The site on the PadR N-terminal domain-containing transcription regulator from Bacillota posed a mixed chemical problem. Its helices offered tyrosine, methionine, proline and glycine for packing, while a nearby loop carried positively charged arginines. A binder had to cover the nonpolar surface without leaving the surrounding polar groups cut off from water and short of partners.

Target sequence: MAYNGGPMTEAMYYVLLALMRPNHGYQLMHAITEVSNDRLKMGPGTLYGVLSRMQKDGLILLAEDDGRRKTYQITPKGEHALRIEYGRLKALIEDSSILREVDEDE

Starting minibinder, 85 residues: GKEIIEFAKELVEMVKFGFTIDDIDEIFEEWVKGKDKKTYRILKRFYDAAKKYAEKARGKNEKERAKLAKELEKELEKIIEEELQ

Predicted structure:
Amino acid sequence: MAYNGGPMTEAMYYVLLALMRPNHGYQLMHAITEVSNDRLKMGPGTLYGVLSRMQKDGLILLAEDDGRRKTYQITPKGEHALRIEYGRLKALIEDSSILREVDEDE
Amino acid sequence: GKEIIEFAKELVEMVKFGFTIDDIDEIFEEWVKGKDKKTYRILKRFYDAAKKYAEKARGKNEKERAKLAKELEKELEKIIEEELQ
Repeated sequence: MAYNGGPMTEAMYYVLLALMRPNHGYQLMHAITEVSNDRLKMGPGTLYGVLSRMQKDGLILLAEDDGRRKTYQITPKGEHALRIEYGRLKALIEDSSILREVDEDE
Repeated sequence: GKEIIEFAKELVEMVKFGFTIDDIDEIFEEWVKGKDKKTYRILKRFYDAAKKYAEKARGKNEKERAKLAKELEKELEKIIEEELQ
């Protein structure tokens, strides 16, 4: 089962991955693009919406706001949710043996 | 062209959604890489305006930031009209 707020979206997954180390707005947008190998590029509004939702759900927290920089980080709840989703995805790949057997058909 | 308009739109969103001075500095530094002098000057004007509004937006709620972002948008539209004939 995904985290308590329902199935984790791909956007939430990558934001949490990128926040395994504390990070701030613009650099976080960059980190998301990098960790997703350019498959996911978030603009400021989309990132704000995802951050706001995850902060409300307790998956991340605002670790510092010094007026020039807002730094976010993942919480223990967020890391737990990320690990559960990782396990779910891994299980889906492992259950796909018929796809591997077809590709390996000799 | 389209890059200039995209940058302007991102700056307006950054002010609207509470992004900070450091964020605006960093996006500017990234977007000016490899640009010619004319494009750099236009992006610099956008950047200077966005920093002014981000400073005004510091500590404001979402509604207040949305108003400031609309003011910024109008200022950037004026710059576009002046620079991109």

All structures and outcomes described here were predicted by computation, and none was measured.

In the starting model, the binder's first helix lay against target Pro44 and Gly45. The following loop and second helix met target Tyr26 and its neighbours, along with the basic stretch from Arg68 to Lys70. Each candidate was built on the best design so far and compared with it, and only improvements were carried forward.

## Candidate 1: E26T

Binder Glu26, in the second helix, hydrogen-bonded to target His24 and Gln27, lay against Tyr26 and formed a salt bridge with Arg69. Once E26T was made, the predicted interaction was undermined. The binder could not be placed reliably, so threonine's contacts were unknown. A short, neutral side chain probably could not serve glutamate's polar partners.

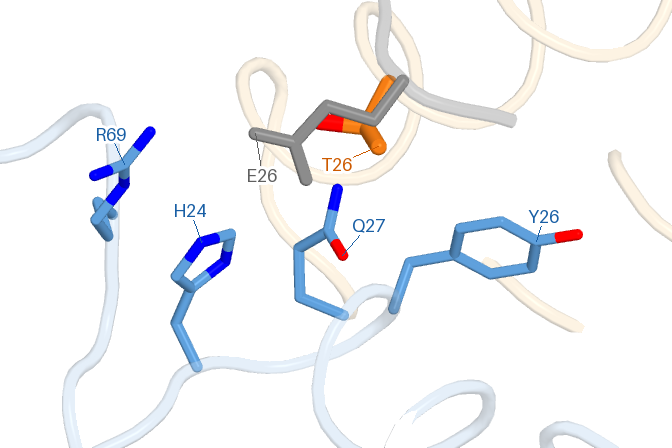
E26T is shown with the old side chain in gray, the new one in orange, and target His24, Tyr26, Gln27 and Arg69 in blue. In every panel, a dashed line is a polar contact in that particular model; a bond that most other predictions lack is treated as absent in the text.

## Candidate 2: K67R

Binder Lys67, in the fourth helix, had no consistent contact with the target. Carrying K67R, the modelled complex appeared about as stable as before. Arginine found no lasting partner either, which suggested that exchanging positive side chains outside the interface mattered little.

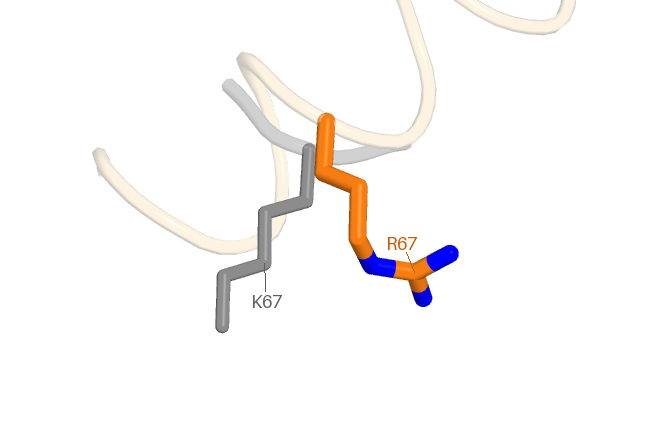
K67R is shown with no target residue near enough to draw.

## Candidate 3: E10Y

Binder Glu10, in the first helix, rested against target Pro44. For E10Y, predicted binding was higher, and the substitution was kept. Tyr10 reached target Met29 as well as Pro44, although binder Glu30 stopped packing against target Tyr26. An aromatic ring plausibly suited the nonpolar methionine and proline better than a carboxylate, which is costly to remove from water.

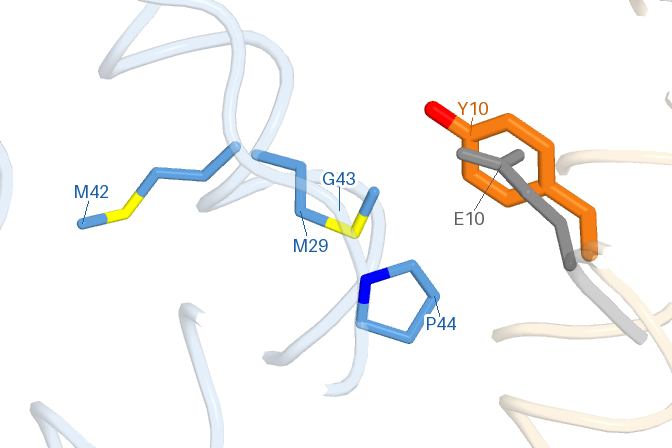
E10Y is shown beside target Met29, Met42, Gly43 and Pro44.

## Candidate 4: F19M

Binder Phe19, in the loop after the first helix, nestled against target Gly25, Pro44 and Leu47. Once F19M was made, the computed interaction was severely undermined. Methionine touched target Gly25, Met29 and Pro44 but missed Leu47, and binder Glu26 and Asp22 lost some packing. A flexible chain may have braced this region less well than the rigid ring.

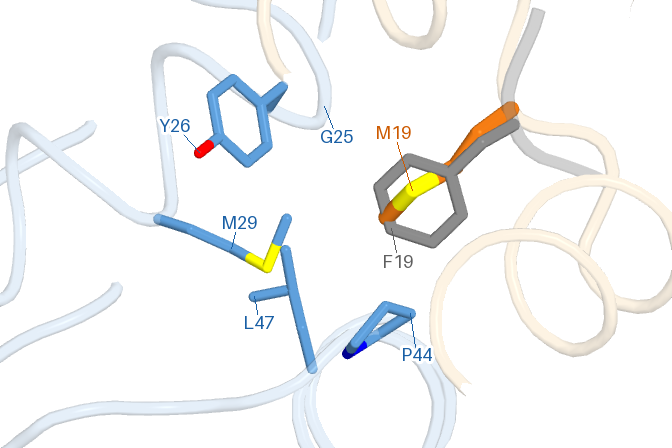
F19M is shown among target Gly25, Tyr26, Met29, Pro44 and Leu47.

## Candidate 5: F17W

Binder Phe17, at the end of the first helix, covered target Gly45 and Tyr48. With F17W, the predicted complex appeared as stable as the best design so far. Tryptophan kept both contacts and added target Pro44, while binder Met14 lost its contact with that proline. The larger ring seemed merely to redistribute the packing.

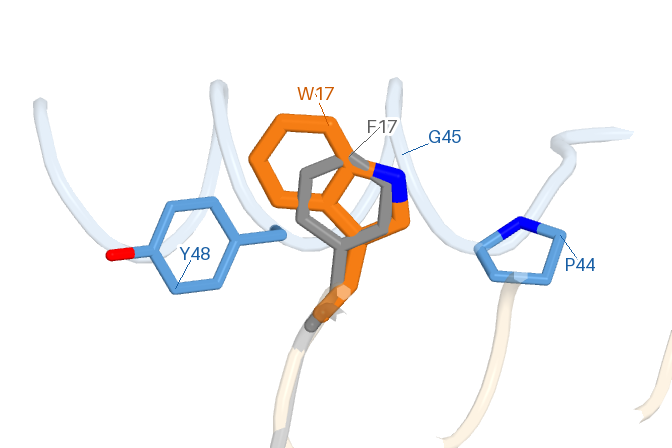
F17W is shown against target Pro44, Gly45 and Tyr48.

## Candidate 6: E26L

Binder Glu26 still linked target His24, Gln27 and Arg69 while lying against Tyr26. For E26L, computed binding was lower. Leucine packed against target Tyr26 and Gln27, but its side chain could form neither hydrogen bonds nor a salt bridge. Binder Asp22 also lost its backbone bond to target Arg68, so the cost probably extended into the neighbouring polar network.

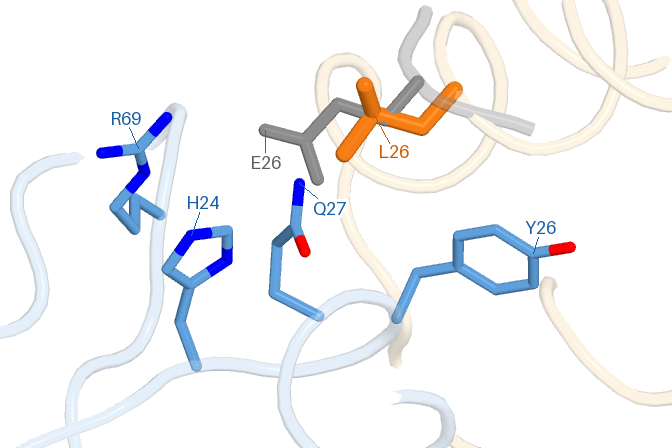
E26L is shown with target His24, Tyr26, Gln27 and Arg69.

## Candidate 7: M14Q

Binder Met14, in the first helix, sat against target Tyr26 and Pro44. Once M14Q was made, the predicted interaction was greatly weakened. No dependable arrangement of the complex emerged. Glutamine is close to methionine in size, so the likely trouble was a polar amide in a place suited to nonpolar packing.

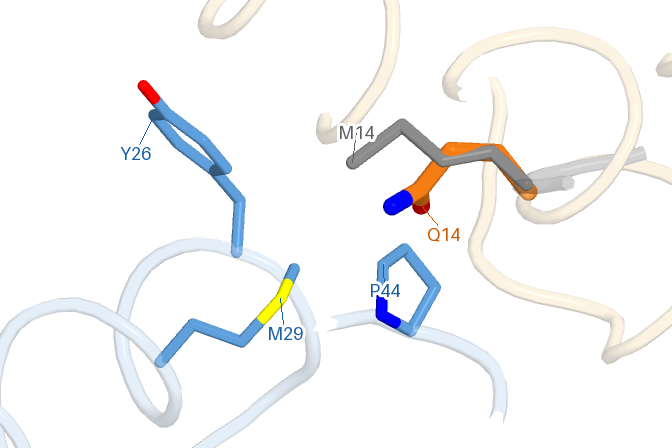
M14Q is shown near target Tyr26, Met29 and Pro44.

## Candidate 8: F17R

The ring of binder Phe17 lay over target Gly45 and Tyr48. Carrying F17R, the modelled complex appeared less stable. Arginine touched the same residues, but binder Met14 lost target Tyr26, and binder Arg65 came near the similarly charged target Lys70. A flexible, charged chain was probably a poorer cover for this patch than a ring.

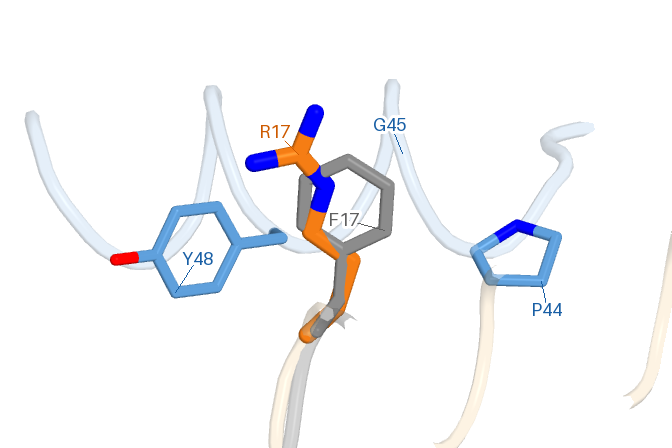
F17R is shown beside target Pro44, Gly45 and Tyr48.

## Candidate 9: R58Y

Binder Arg58, in a later loop, touched only target Gly67. For R58Y, predicted binding was higher, and the best design so far became E10Y/R58Y. Tyr58 retained that contact, packed against target Asp65 and hydrogen-bonded to it, while binder Phe17 gained target Pro44. Tyrosine likely helped by combining a flat packing surface with a hydrogen-bonding hydroxyl.

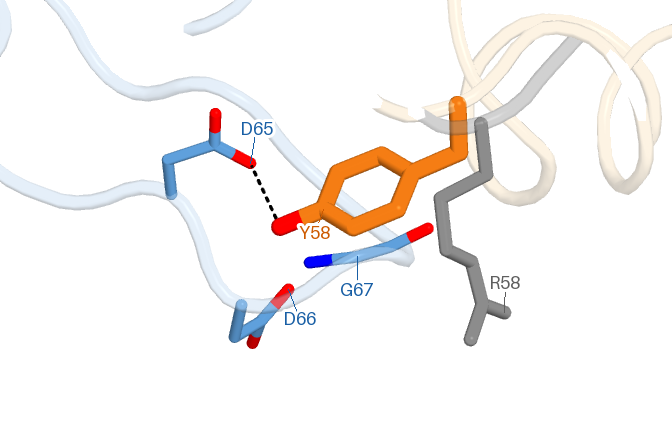
R58Y is shown with target Asp65, Asp66 and Gly67.

## Candidate 10: E26I

Binder Glu26 now hydrogen-bonded to target His24, paired with Arg69 and also contacted Tyr26 and Gln27. Once E26I was made, the modelled interaction was sharply undermined. Isoleucine retained only target Tyr26. As with threonine and leucine, removing the carboxylate from its polar partners was the likely cause.

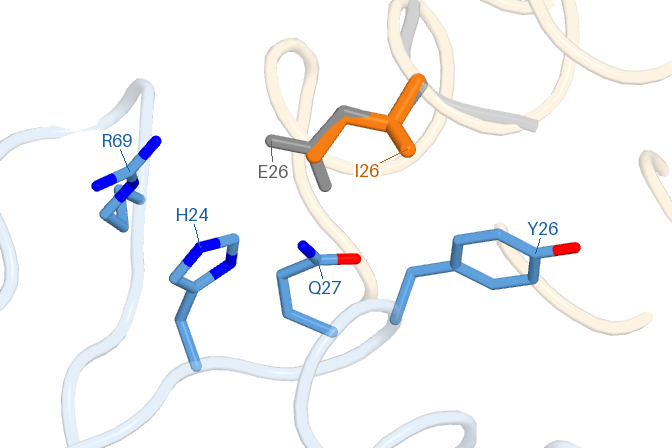
E26I is shown among target His24, Tyr26, Gln27 and Arg69.

## Candidate 11: E26L

Leucine was next tried on the E10Y/R58Y design, replacing the binder glutamate that bonded to target His24 and Arg69. Carrying E26L, the predicted complex appeared less stable than the best design so far. Leucine touched only target Tyr26, and a new hydrogen bond from binder Asp23 to target His24 apparently did not compensate. The contacts did not clearly explain why isoleucine had cost more.

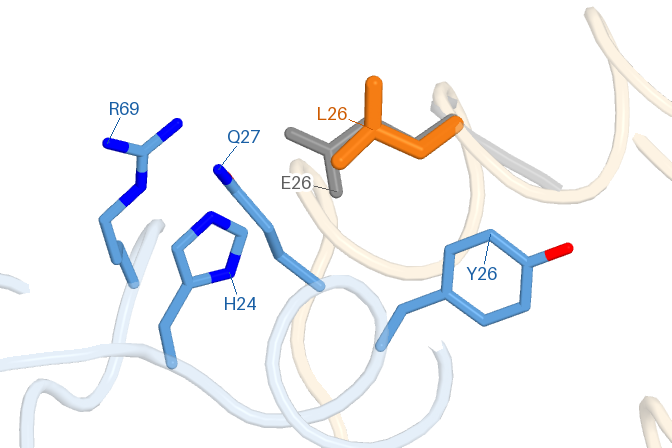
E26L is shown beside target His24, Tyr26, Gln27 and Arg69.

## Candidate 12: F19E

Binder Phe19 at this stage contacted target Gly25, Met29, Pro44 and Leu47. For F19E, computed binding was far lower. Glutamate left that patch and hydrogen-bonded to target Tyr48, while binder Met14 shifted from target Tyr26 and Pro44 to Tyr48. Introducing a charge seemed to disorganize the hydrophobic cluster, at a price the new bond could not repay.

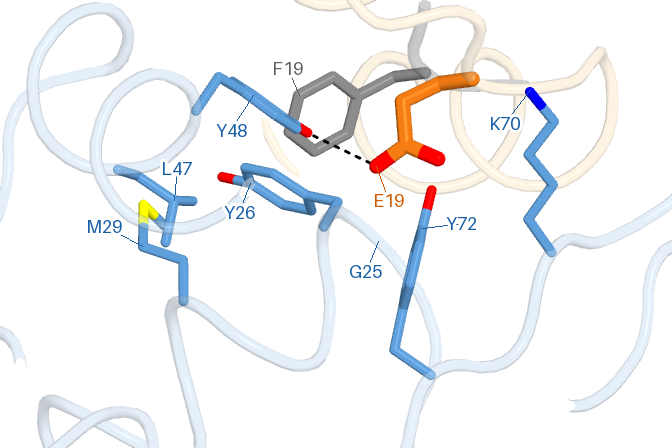
F19E is shown with target residues including Gly25, Tyr26, Met29, Leu47 and Tyr48.

## Candidate 13: F17Y

Binder Phe17 spanned target Pro44, Gly45 and Tyr48. Once F17Y was made, the predicted interaction was preserved. Tyrosine made the same contacts, with no hydrogen bond to the target from its hydroxyl. Alongside the tryptophan and arginine results, this suggested that having an aromatic ring mattered more than which ring it was.

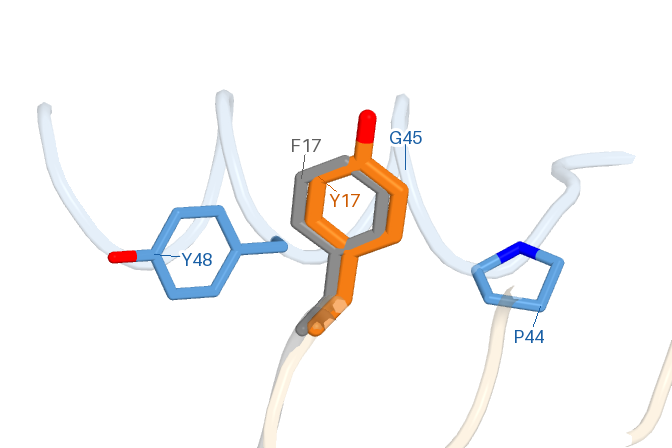
F17Y is shown against target Pro44, Gly45 and Tyr48.

## Candidate 14: E30D

Binder Glu30, in the second helix, hydrogen-bonded to target Tyr26 and His30. With E30D, the modelled complex appeared about equally stable. Aspartate kept both bonds and packed against target Tyr26, while binder Phe17 lost target Pro44. Either acid seemed long enough for the job, and glutamate stayed.

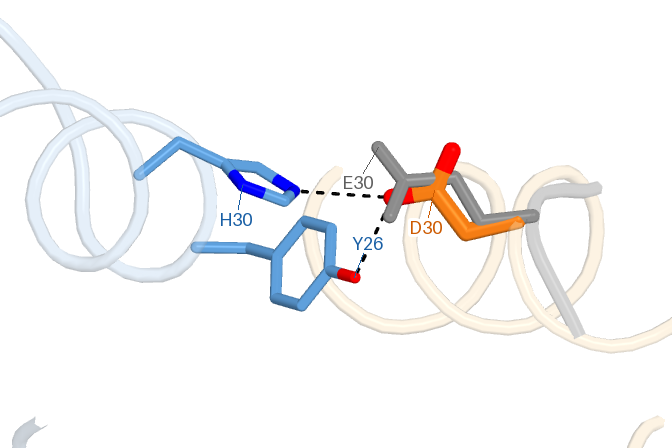
E30D is shown with target Tyr26 and His30.

## Candidate 15: M14F

Binder Met14 still bridged target Tyr26 and Pro44. For M14F, predicted binding was higher, making E10Y/M14F/R58Y the best design so far. Phenylalanine had the same partners, although binder Tyr10 lost target Met29 and binder Phe19 lost target Leu47. The contacts alone did not explain the gain, but a rigid nonpolar ring may have fitted the tyrosine and proline rings more snugly.

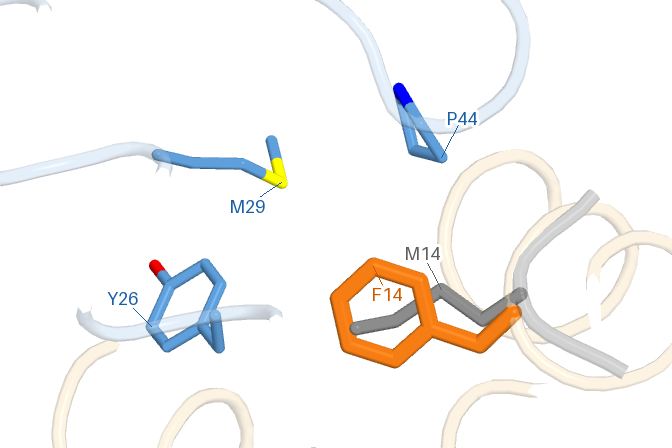
M14F is shown beside target Tyr26, Met29 and Pro44.

## Candidate 16: F14Y

The newly installed binder Phe14 lay against target Tyr26 and Pro44. Once F14Y was made, the computed interaction was severely weakened. Tyrosine kept these partners and added target Met29, but the backbone hydrogen bond from binder Gly18 to target Lys70 disappeared, as did some packing by binder Asp23 and Tyr58. The hydroxyl probably fitted poorly in this nonpolar space, echoing the glutamine result.

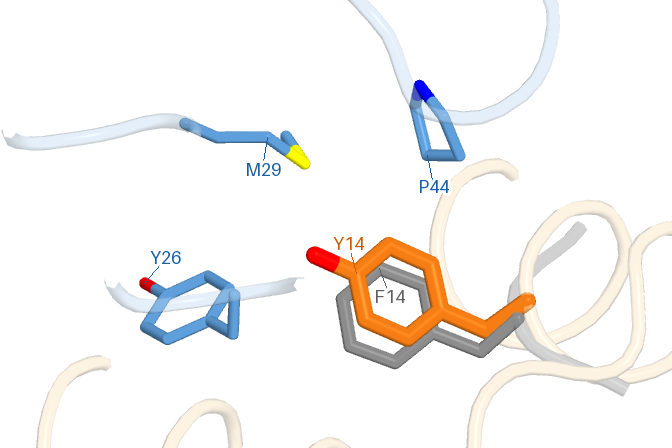
F14Y is shown near target Tyr26, Met29 and Pro44.

## Candidate 17: I21L

Binder Ile21, at the start of the second helix, leaned on target Arg68. Carrying I21L, the predicted complex appeared as stable as the best design so far. Leucine only grazed the arginine, suggesting that this packing contributed little.

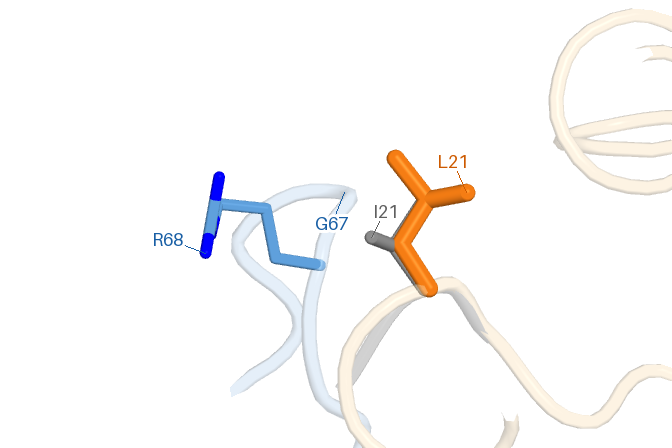
I21L is shown with target Gly67 and Arg68.

## Candidate 18: F14L

Binder Phe14 presented its ring to target Tyr26 and Pro44. For F14L, modelled binding was lower. Leucine held target Pro44 but lost Tyr26, although binder Phe19 regained target Leu47. Nonpolar character alone seemed insufficient here, since the smaller side chain no longer spanned both partners.

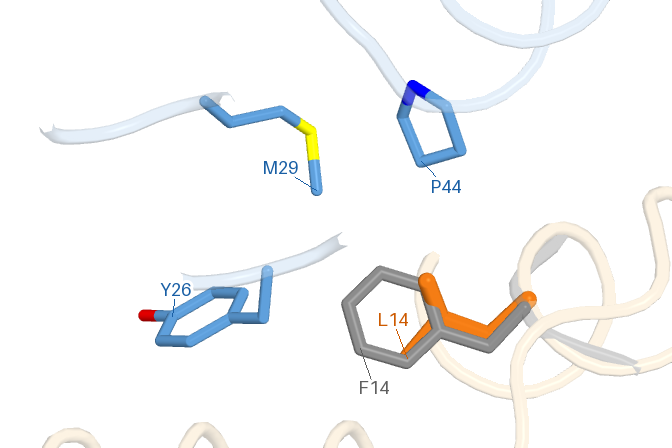
F14L is shown among target Tyr26, Met29 and Pro44.

## Candidate 19: D22Y

Binder Asp22, in the second helix, formed salt bridges with target Arg68 and Arg69 and a backbone hydrogen bond with Arg68. Once D22Y was made, the predicted interaction was undermined. Tyrosine kept the backbone bond and lay against target His24 and Arg69, but the salt bridges vanished, along with those from binder Asp25 and Glu26. These acids probably held the arginines as a group.

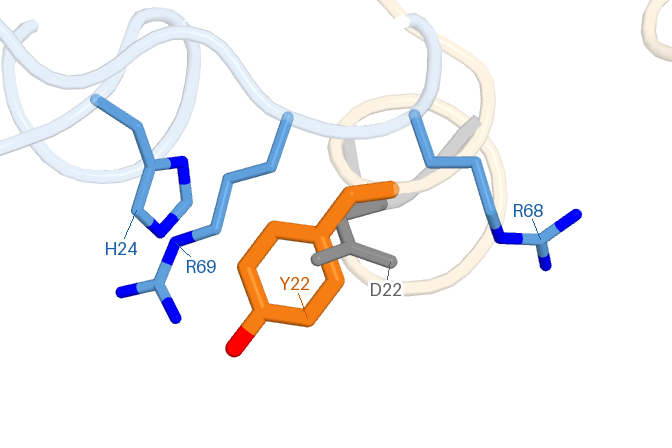
D22Y is shown beside target His24, Arg68 and Arg69.

## What the predictions favored

The best design overall was E10Y/M14F/R58Y, with a confidently modelled interface and predicted binding far better than that of the start.

Final sequence: GKEIIEFAKYLVEFVKFGFTIDDIDEIFEEWVKGKDKKTYRILKRFYDAAKKYAEKAYGKNEKERAKLAKELEKELEKIIEEELQ

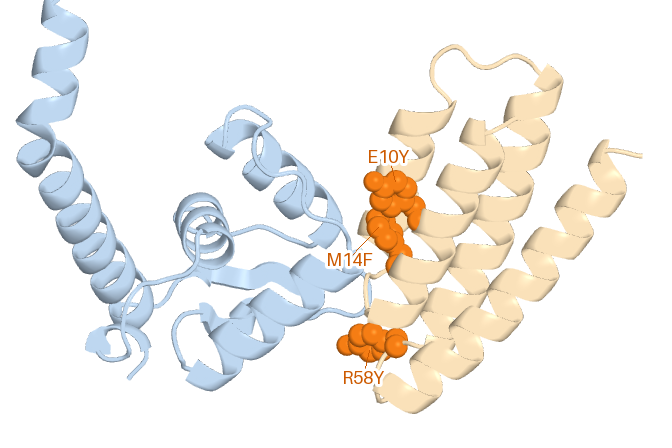
The final complex is shown with the target in pale blue, the binder in pale orange and the E10Y/M14F/R58Y side chains as orange spheres.

The predictions favored an aromatic cluster over the target surface around Tyr26 and Pro44. Binder positions 14 and 19 were the most demanding members, and phenylalanine was the best residue tried at each. Polar or charged groups there were very costly, even a single added hydroxyl at 14, and leucine at 14 and methionine at either position also fell short. Binder position 17 accepted phenylalanine, tyrosine or tryptophan but fared worse with arginine, while position 10 preferred tyrosine to glutamate.

Beside that cluster, the predictions favored acids facing the target's arginine loop. Binder Asp22 paired with target Arg68 and Arg69, and binder Glu26 joined target Arg69 to His24 and Gln27. Every neutral replacement tried at these positions lowered predicted binding. Binder Tyr58 extended the interface to target Asp65, whereas conservative substitutions at binder positions 21, 30 and 67 made little difference. The changes to avoid were those that put polarity into the centre of the aromatic cluster or traded the salt-bridging acids for packing alone.